# Design review: a helical minibinder against a Corynebacterium YbjN domain-containing protein

The target is a YbjN domain-containing protein from Corynebacterium; the sequence used may be only one domain of it.

Target sequence: MSEQKIPALTFERVTDAMKGFHITLWPTEDPNVATANLNGFRVTFALLNSVLIVRADNPTDLSSDSGVPTLHLAANQVNCSGFGVKAVVADREENLMVRTECDLPIAAGISEEQLSAALRGAVDEVLAGQERVAQAAEGLLDQQKGS

The site combines one face of a late helix (R120, V123, D124, L127, A128, E131, E138) with F21 at the end of an earlier helix, the loop residues H22, I23, N39 and G40, and the strand residues L38, F41 and N58. It is greasy in the middle, with acidic residues spread along the late helix and one basic residue, R120, near its start.

The binder is a 93-residue helical minibinder. Helix 3 supplies most of its contacts and helix 1 a few more.

Starting design: MTLEELIEEFQEFARNLPENKEDLLEELKEILELAKEFLSGLGEDDWIDKWKLRILFYGFRREFRKFKRKFGSEGAEELQEEIEEFSEVLAAN

Structures and binding outcomes alike are model predictions here, not laboratory findings. Each candidate below was built on the incumbent, the best design up to that point.

**Candidate 1.** The substitutions were R61Y/R69K, both in helix 3. R61 packed against target E131 and formed a salt bridge with it; R69 formed a salt bridge with target D61. Scored R61Y/R69K. Predicted verdict: loss, and the incumbent stayed. Y61 still packed on E131 but without the salt bridge, while K69 kept its bond to D61. The likely reason is the missing positive charge beside E131, though the pair was not separated.

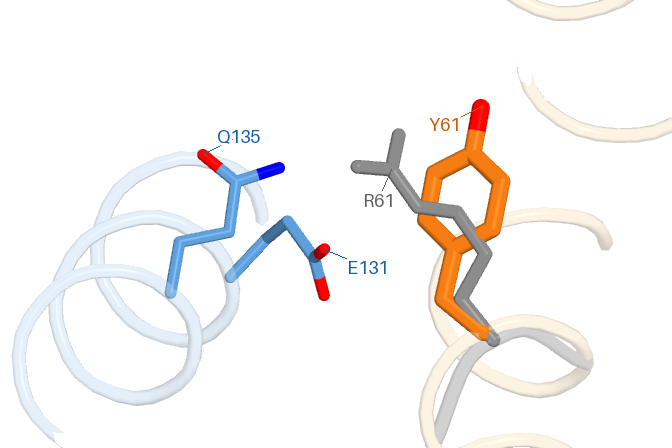
Close-up of R61Y, with the old side chain in gray, the new one in orange and target residues E131 and Q135 in blue. These views use one predicted model apiece and draw its polar contacts as dashes; only those that persist from model to model count as bonds in the text.

**Candidate 2.** The substitutions were W51Q/R54H, one helical turn apart in helix 3. W51 packed on target F21, I23, R120 and V123, and its side chain hydrogen-bonded to the backbone of R120. R54 formed a salt bridge with target D124. In silico, the W51Q/R54H variant's affinity declined sharply relative to the incumbent, which was kept. The model did not settle on a reliable placement, so no new contacts can be read. Glutamine is smaller than tryptophan and not aromatic, which may have cost much of the greasy contact, but either change could be to blame.

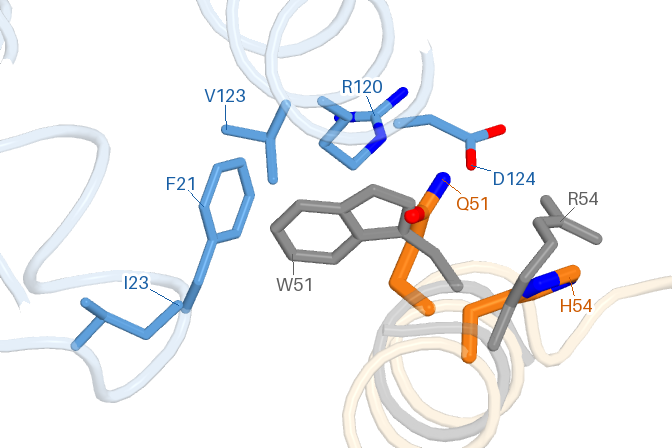
Close-up of W51Q and R54H, with the variant laid onto the earlier design's pose and target residues F21, I23, R120, V123 and D124 drawn.

**Candidate 3.** The substitutions were F10T/G59L. F10, in helix 1, packed on target N39; G59, in helix 3, made only slight contact with N39 and F41. The F10T/G59L variant's affinity probably sank far below the incumbent's, so neither change was carried forward. Again the predicted placement was too uncertain to interpret. One substitution removed bulk near N39 and the other added it, and this candidate alone cannot say which mattered.

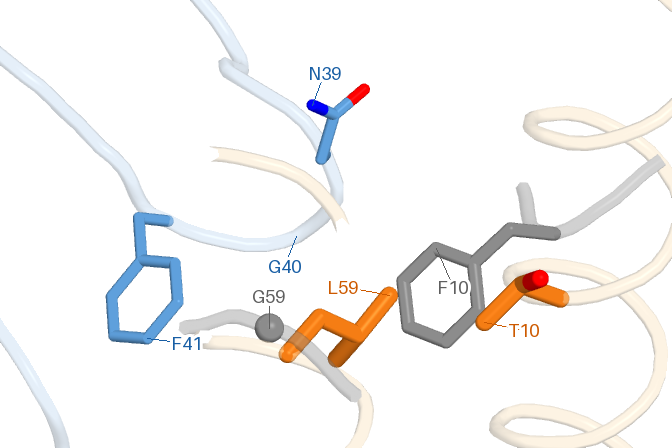
Close-up of G59L and F10T, with target residues N39, G40 and F41 drawn.

**Candidate 4.** The single substitution was R54P, in the middle of helix 3, where R54 paired with target D124. Scored R54P. Predicted verdict: a large loss, and the incumbent stayed. No dependable pose emerged. Proline removes the positive charge and also tends to disrupt a helix, so the result probably reflects one or both effects.

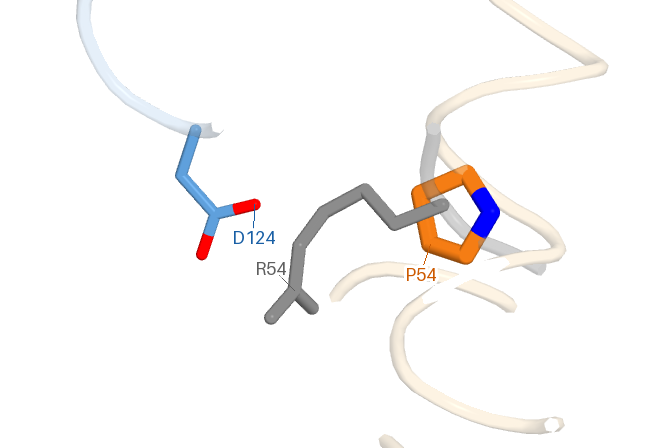
Close-up of R54P, with target residue D124 drawn.

**Candidate 5.** The substitutions were I7G/F10Q, both in helix 1. I7 lightly touched target N39, and F10 packed on the same residue. In silico, the I7G/F10Q variant's affinity was on par with the incumbent's, and the incumbent was retained. Q10 replaced the packing with a hydrogen bond to N39, and G7 still touched it lightly. Elsewhere K52 packed on I23, I55 packed on L38 and the backbone of L56 hydrogen-bonded to N39, while Y58 lost its hydrogen bond to D124. A polar side chain probably suits polar N39 well enough to offset the lost aromatic contact.

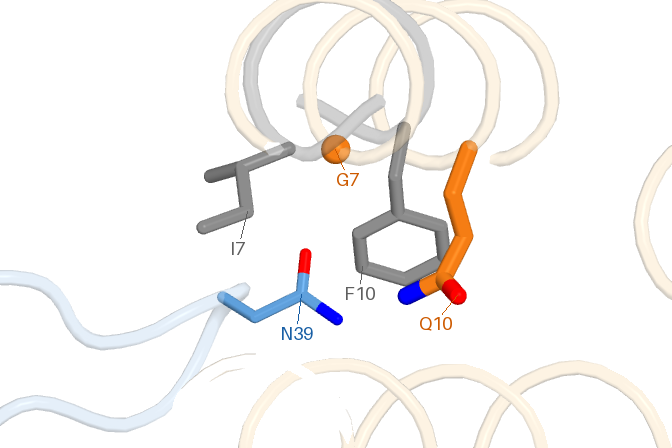
Close-up of F10Q and I7G, with target residue N39 drawn.

**Candidate 6.** The substitutions were E4N/R65Q. E4, in helix 1, made slight contact with target H22. R65, in helix 3, formed salt bridges with target E131 and E138 and packed on A134. The E4N/R65Q variant's affinity probably sank far below the incumbent's, which remained in place. Neither new residue held a steady contact. Y58 lost its hydrogen bond to D124, R62 its packing on N58, and K68 its salt bridge with E138. Uncharged glutamine cannot form the salt bridges arginine did, a plausible cause, although E4N was not tested alone.

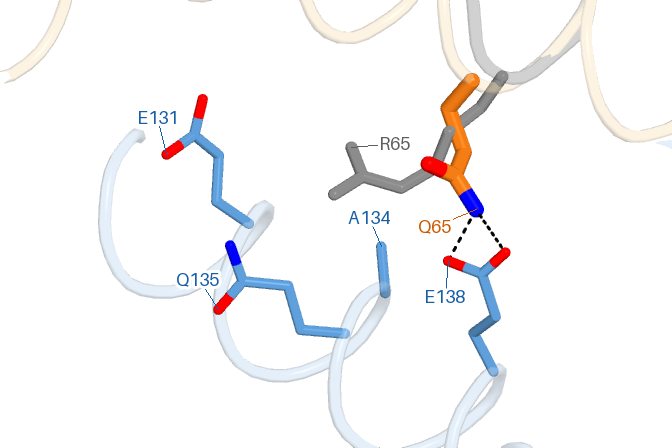
Close-up of R65Q, with target residues E131, A134, Q135 and E138 drawn.

**Candidate 7.** The substitution was G59L alone, at the helix 3 glycine that lay lightly against target N39 and F41. Scored G59L. Predicted verdict: loss, and glycine was kept. L59 packed on N39, G40 and F41, and three contacts appeared elsewhere: W47 with F21, W51 with D124 and K52 with I23. In exchange, Y58 lost its hydrogen bond to D124, R62 its packing on N58 and R65 its salt bridge with E138. The added bulk probably shifted the helix at the expense of polar contacts. The drop was smaller than for F10T/G59L, which suggests that F10T added harm of its own there.

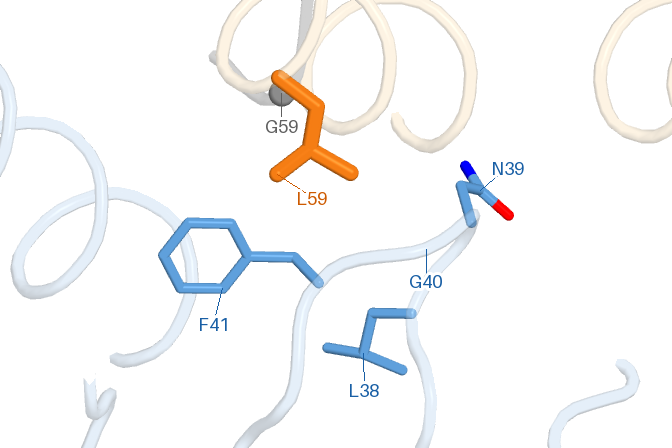
Close-up of G59L, with target residues L38, N39, G40 and F41 drawn.

**Candidate 8.** The substitution was W51D, at the tryptophan set among target F21, I23, R120 and V123. In silico, the W51D variant's affinity declined relative to the incumbent, which stayed. D51 formed a salt bridge with R120 and still packed on F21, and K52 now packed on F21 too, but contact with I23 and V123 was gone, as was the K68 salt bridge with E138. One new charge pair probably did not repay the loss of a large aromatic surface.

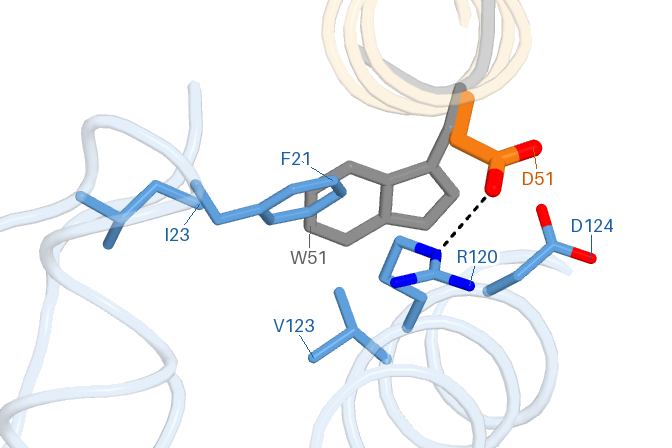
Close-up of W51D, with target residues F21, I23, R120, V123 and D124 drawn.

**Candidate 9.** The substitutions were W51D/R61S, joining the previous change to one at R61, the salt-bridge partner of target E131. The W51D/R61S variant's affinity probably sank far below the incumbent's, and neither change was kept. The pose was not trustworthy enough to list contacts. Since W51D alone brought a smaller predicted drop, R61S probably deepened it; serine is short and uncharged, so it cannot pair with E131.

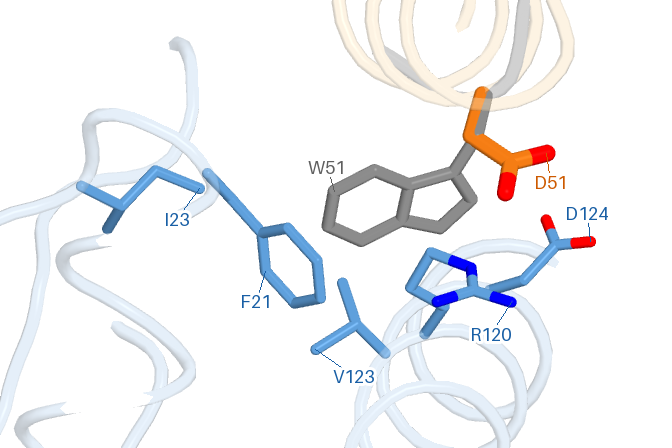
Close-up of W51D, with the variant laid onto the earlier design's pose and target residues F21, I23, R120, V123 and D124 drawn.

**Candidate 10.** The substitutions were I48V/R62K, both in helix 3. I48 packed on target F21; R62 packed on F41 and N58 and hydrogen-bonded to N58. Scored I48V/R62K. Predicted verdict: gain, and the pair became the new incumbent. V48 still packed on F21. K62 kept all the contacts of R62 and added a side-chain hydrogen bond to the backbone of G40. That extra bond may explain the improvement, but the two changes were never separated.

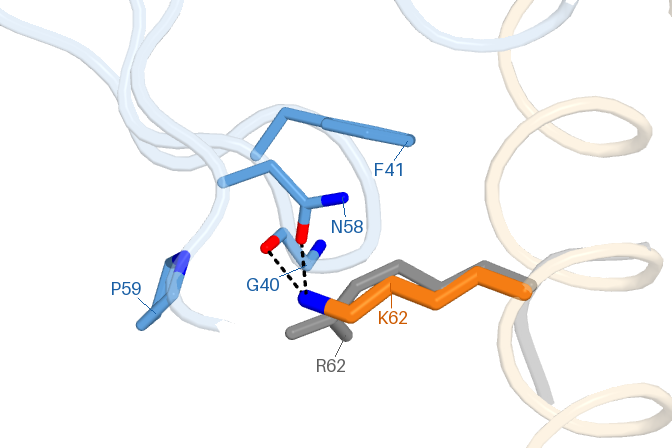
Close-up of R62K, with target residues G40, F41, N58 and P59 drawn.

**Candidate 11.** The substitution was K52E, in helix 3, where the side chain of K52 hydrogen-bonded to the backbone of target F21. In silico, the K52E variant's affinity declined sharply relative to the incumbent, so lysine was retained. E52 only grazed F21 and H22, and F10 lost its packing on N39. Reversing the charge probably made this position unable to replace the lysine's bond.

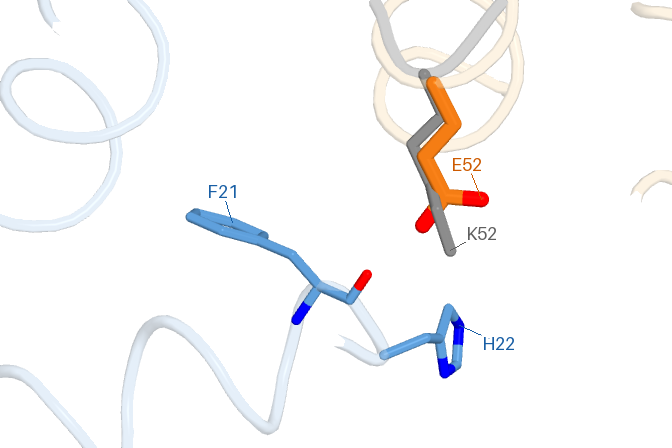
Close-up of K52E, with target residues F21 and H22 drawn.

**Candidate 12.** The substitution was R65Y. R65 formed salt bridges with target E131 and E138 and packed on A134 and E138. The R65Y variant's affinity probably sank below the incumbent's, and arginine stayed. Y65 packed on E131, A134 and E138 and hydrogen-bonded to E131, so contact was plentiful. What it lacked was a positive charge between two acids, the likeliest reason for the drop.

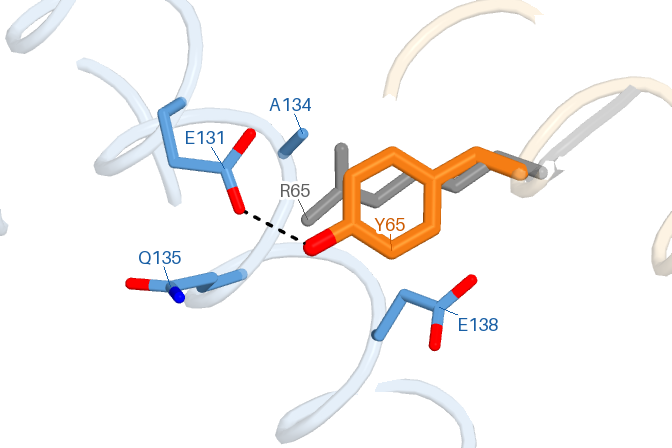
Close-up of R65Y, with target residues E131, A134, Q135 and E138 drawn.

**Candidate 13.** The substitutions were K52L/K68L, both in helix 3. K52 hydrogen-bonded to the backbone of target F21, and K68 formed a salt bridge with E138. Scored K52L/K68L. Predicted verdict: a large loss, with the incumbent unchanged. L52 touched F21, H22 and I23 only lightly, and L68 had no lasting contact. F10 lost N39 and I55 lost V123, while binder E84 came close to target E131, like charge facing like, and hydrogen-bonded to Q135. Leucine can make neither polar contact, which probably hurt, but the shares are unknown.

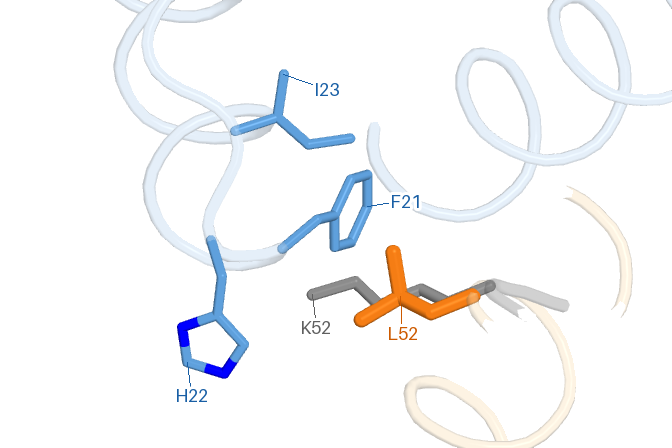
Close-up of K52L, with target residues F21, H22 and I23 drawn.

**Candidate 14.** The substitutions were Q11E/K52R. Q11, in helix 1, lightly touched target N37 and N39; K52 held the backbone of F21. In silico, the Q11E/K52R variant's affinity was on par with the incumbent's, and the incumbent was kept. E11 hydrogen-bonded to N39. R52 kept the bond to the F21 backbone and packed on H22, and I55 packed on L38. Arginine probably serves here because it keeps lysine's positive charge.

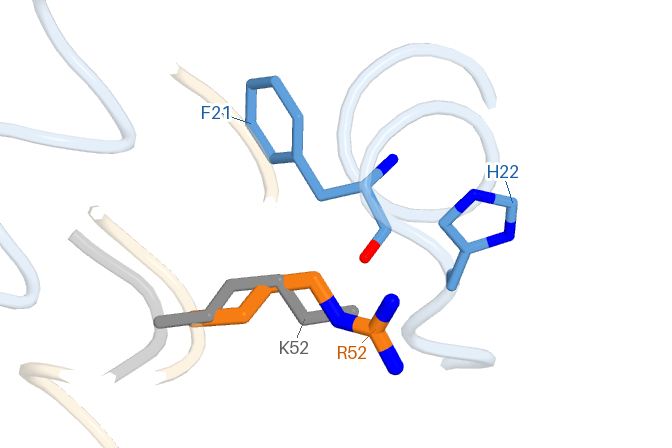
Close-up of K52R, with target residues F21 and H22 drawn.

**Candidate 15.** The substitution was Q11N, at the helix 1 position near target N37 and N39. The Q11N variant's affinity probably rose above the incumbent's, and it became the new incumbent. N11 made only slight contact with N39, while I55 gained packing on L38. That same packing appeared in the previous candidate without a gain, so the contacts do not really explain this result.

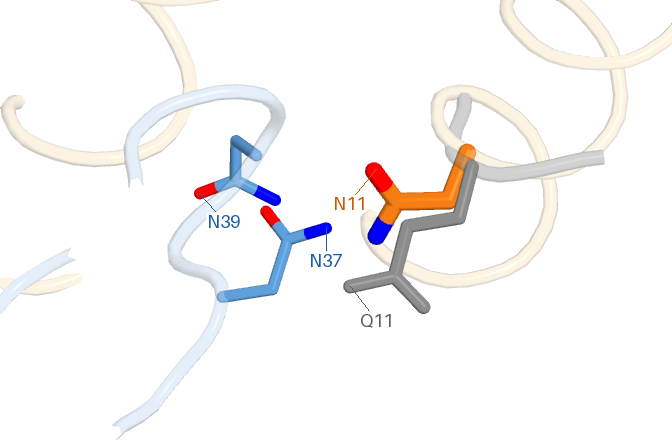
Close-up of Q11N, with target residues N37 and N39 drawn.

**Candidate 16.** The substitutions were L56Y/R65H, both in helix 3. L56 packed on target N39; R65 bridged E131 and E138 and packed on A134 and E138. Scored L56Y/R65H. Predicted verdict: a large loss, and both original residues stayed. The model gave no firm pose. Histidine is usually mostly neutral, so weaker pairing with the acids is a plausible cause, but the bulkier Y56 may have contributed.

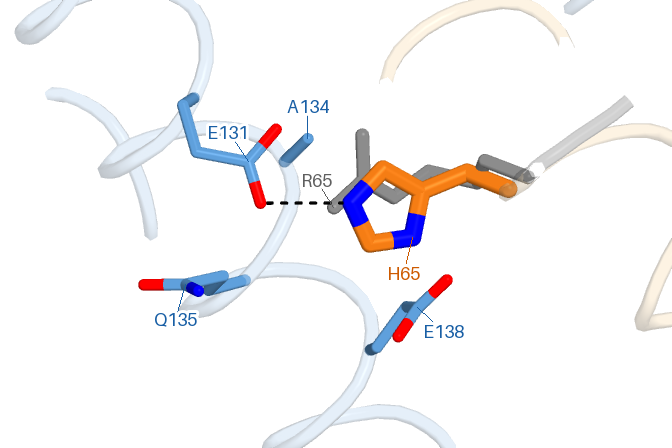
Close-up of R65H, with target residues E131, A134, Q135 and E138 drawn.

**Candidate 17.** The substitutions were W47E/R65K, near opposite ends of the helix 3 contact surface. W47 packed on target R120; R65 held E131 and E138 and packed on A134 and E138. In silico, the W47E/R65K variant's affinity improved over the incumbent's, and the pair was carried forward. E47 formed a salt bridge with R120, whereas K65 only brushed E138. The new pairing of opposite charges at R120 may have outweighed the thinner contact at 65, though no separate test confirms it.

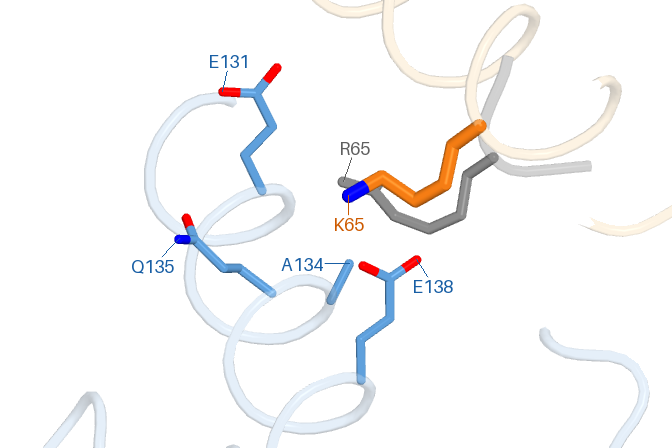
Close-up of R65K, with target residues E131, A134, Q135 and E138 drawn.

**Candidate 18.** The substitutions were K52Y/G59N. K52 hydrogen-bonded to the backbone of target F21, and G59 lay lightly against N39 and F41. The K52Y/G59N variant's affinity probably sank far below the incumbent's, which was left as it was. No credible pose was available to read. Tyrosine lacks lysine's positive charge and asparagine is bulkier than glycine; either could have contributed.

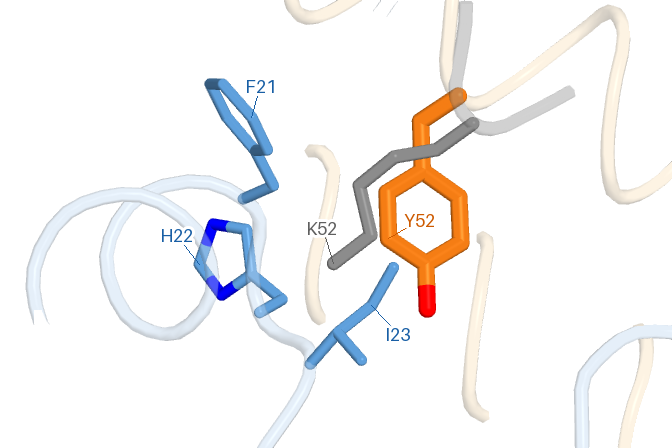
Close-up of K52Y, with target residues F21, H22 and I23 drawn.

**Candidate 19.** The substitution was V48Y, at the position already changed from isoleucine; V48 packed on target F21 and R120. Scored V48Y. Predicted verdict: neutral, and valine stayed. Y48 held no steady contact, and E47 lost its salt bridge with R120. Binder D49 formed one with R120 instead, and R54 packed on D124. One acidic partner for R120 replacing another probably helped keep the balance.

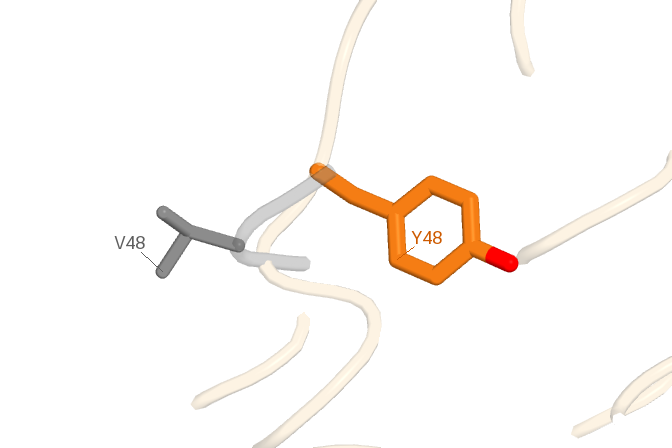
Close-up of V48Y, with the old binder laid onto the new pose and no target residue close enough to be drawn.

The best design overall was therefore the incumbent from candidate 17, carrying Q11N, W47E, I48V, R62K and R65K. Its affinity is predicted to be far better than the starting design's. In its final predicted interface, N11 hydrogen-bonds to target N39.

Final design: MTLEELIEEFNEFARNLPENKEDLLEELKEILELAKEFLSGLGEDDEVDKWKLRILFYGFRKEFKKFKRKFGSEGAEELQEEIEEFSEVLAAN

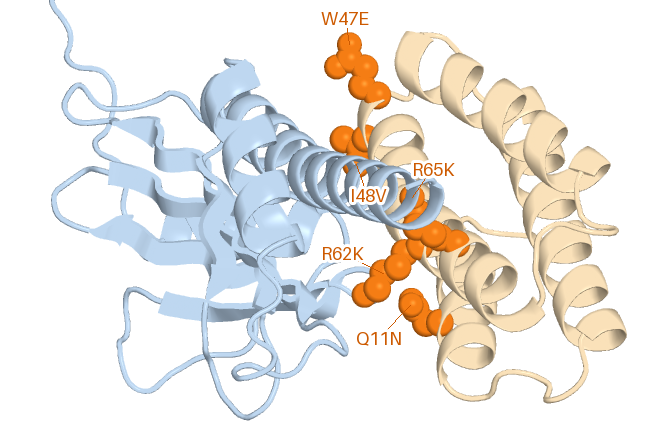
The whole final complex, with the target in pale blue, the binder in pale orange and the side chains that differ from the start shown as orange spheres.

**What this target wants from a binder**

The predictions favor a helix that sets a large aromatic side chain among F21, I23, R120 and V123, with positive charges along the acidic helix. W51 fills the first role: aspartate there was costly even with a salt bridge to R120, and glutamine appeared only in a heavily losing pair.

Position 52 favors a positive side chain that reaches the F21 backbone. Arginine was tolerated alongside Q11E, glutamate was strongly disfavored alone, and leucine and tyrosine fell in losing pairs. Position 65 also appears to want a positive charge: tyrosine lost alone, glutamine and histidine lost in pairs, and lysine came with a gain despite little contact. R61, facing E131, and R54, facing D124, are best kept, although R61 was only ever changed in pairs and proline at 54 confuses charge with helix damage.

Near R120, an acid at position 47 looks promising but was tested only alongside R65K. Position 48 is forgiving, since valine came with a gain and tyrosine held level. Lysine at 62 is favored with similar caution, because it arrived together with I48V.

Around N39, small or polar changes in helix 1 can work: asparagine at 11 improved the prediction alone, and glutamine at 10 held level alongside I7G, while threonine at 10 probably did harm. Glycine at 59 should stay, as leucine lost there even while gaining contacts. The predictions advise against removing the central aromatic, giving up positive charge opposite the acids, or adding bulk at 59, and they show that more contacts do not always mean a better predicted binder.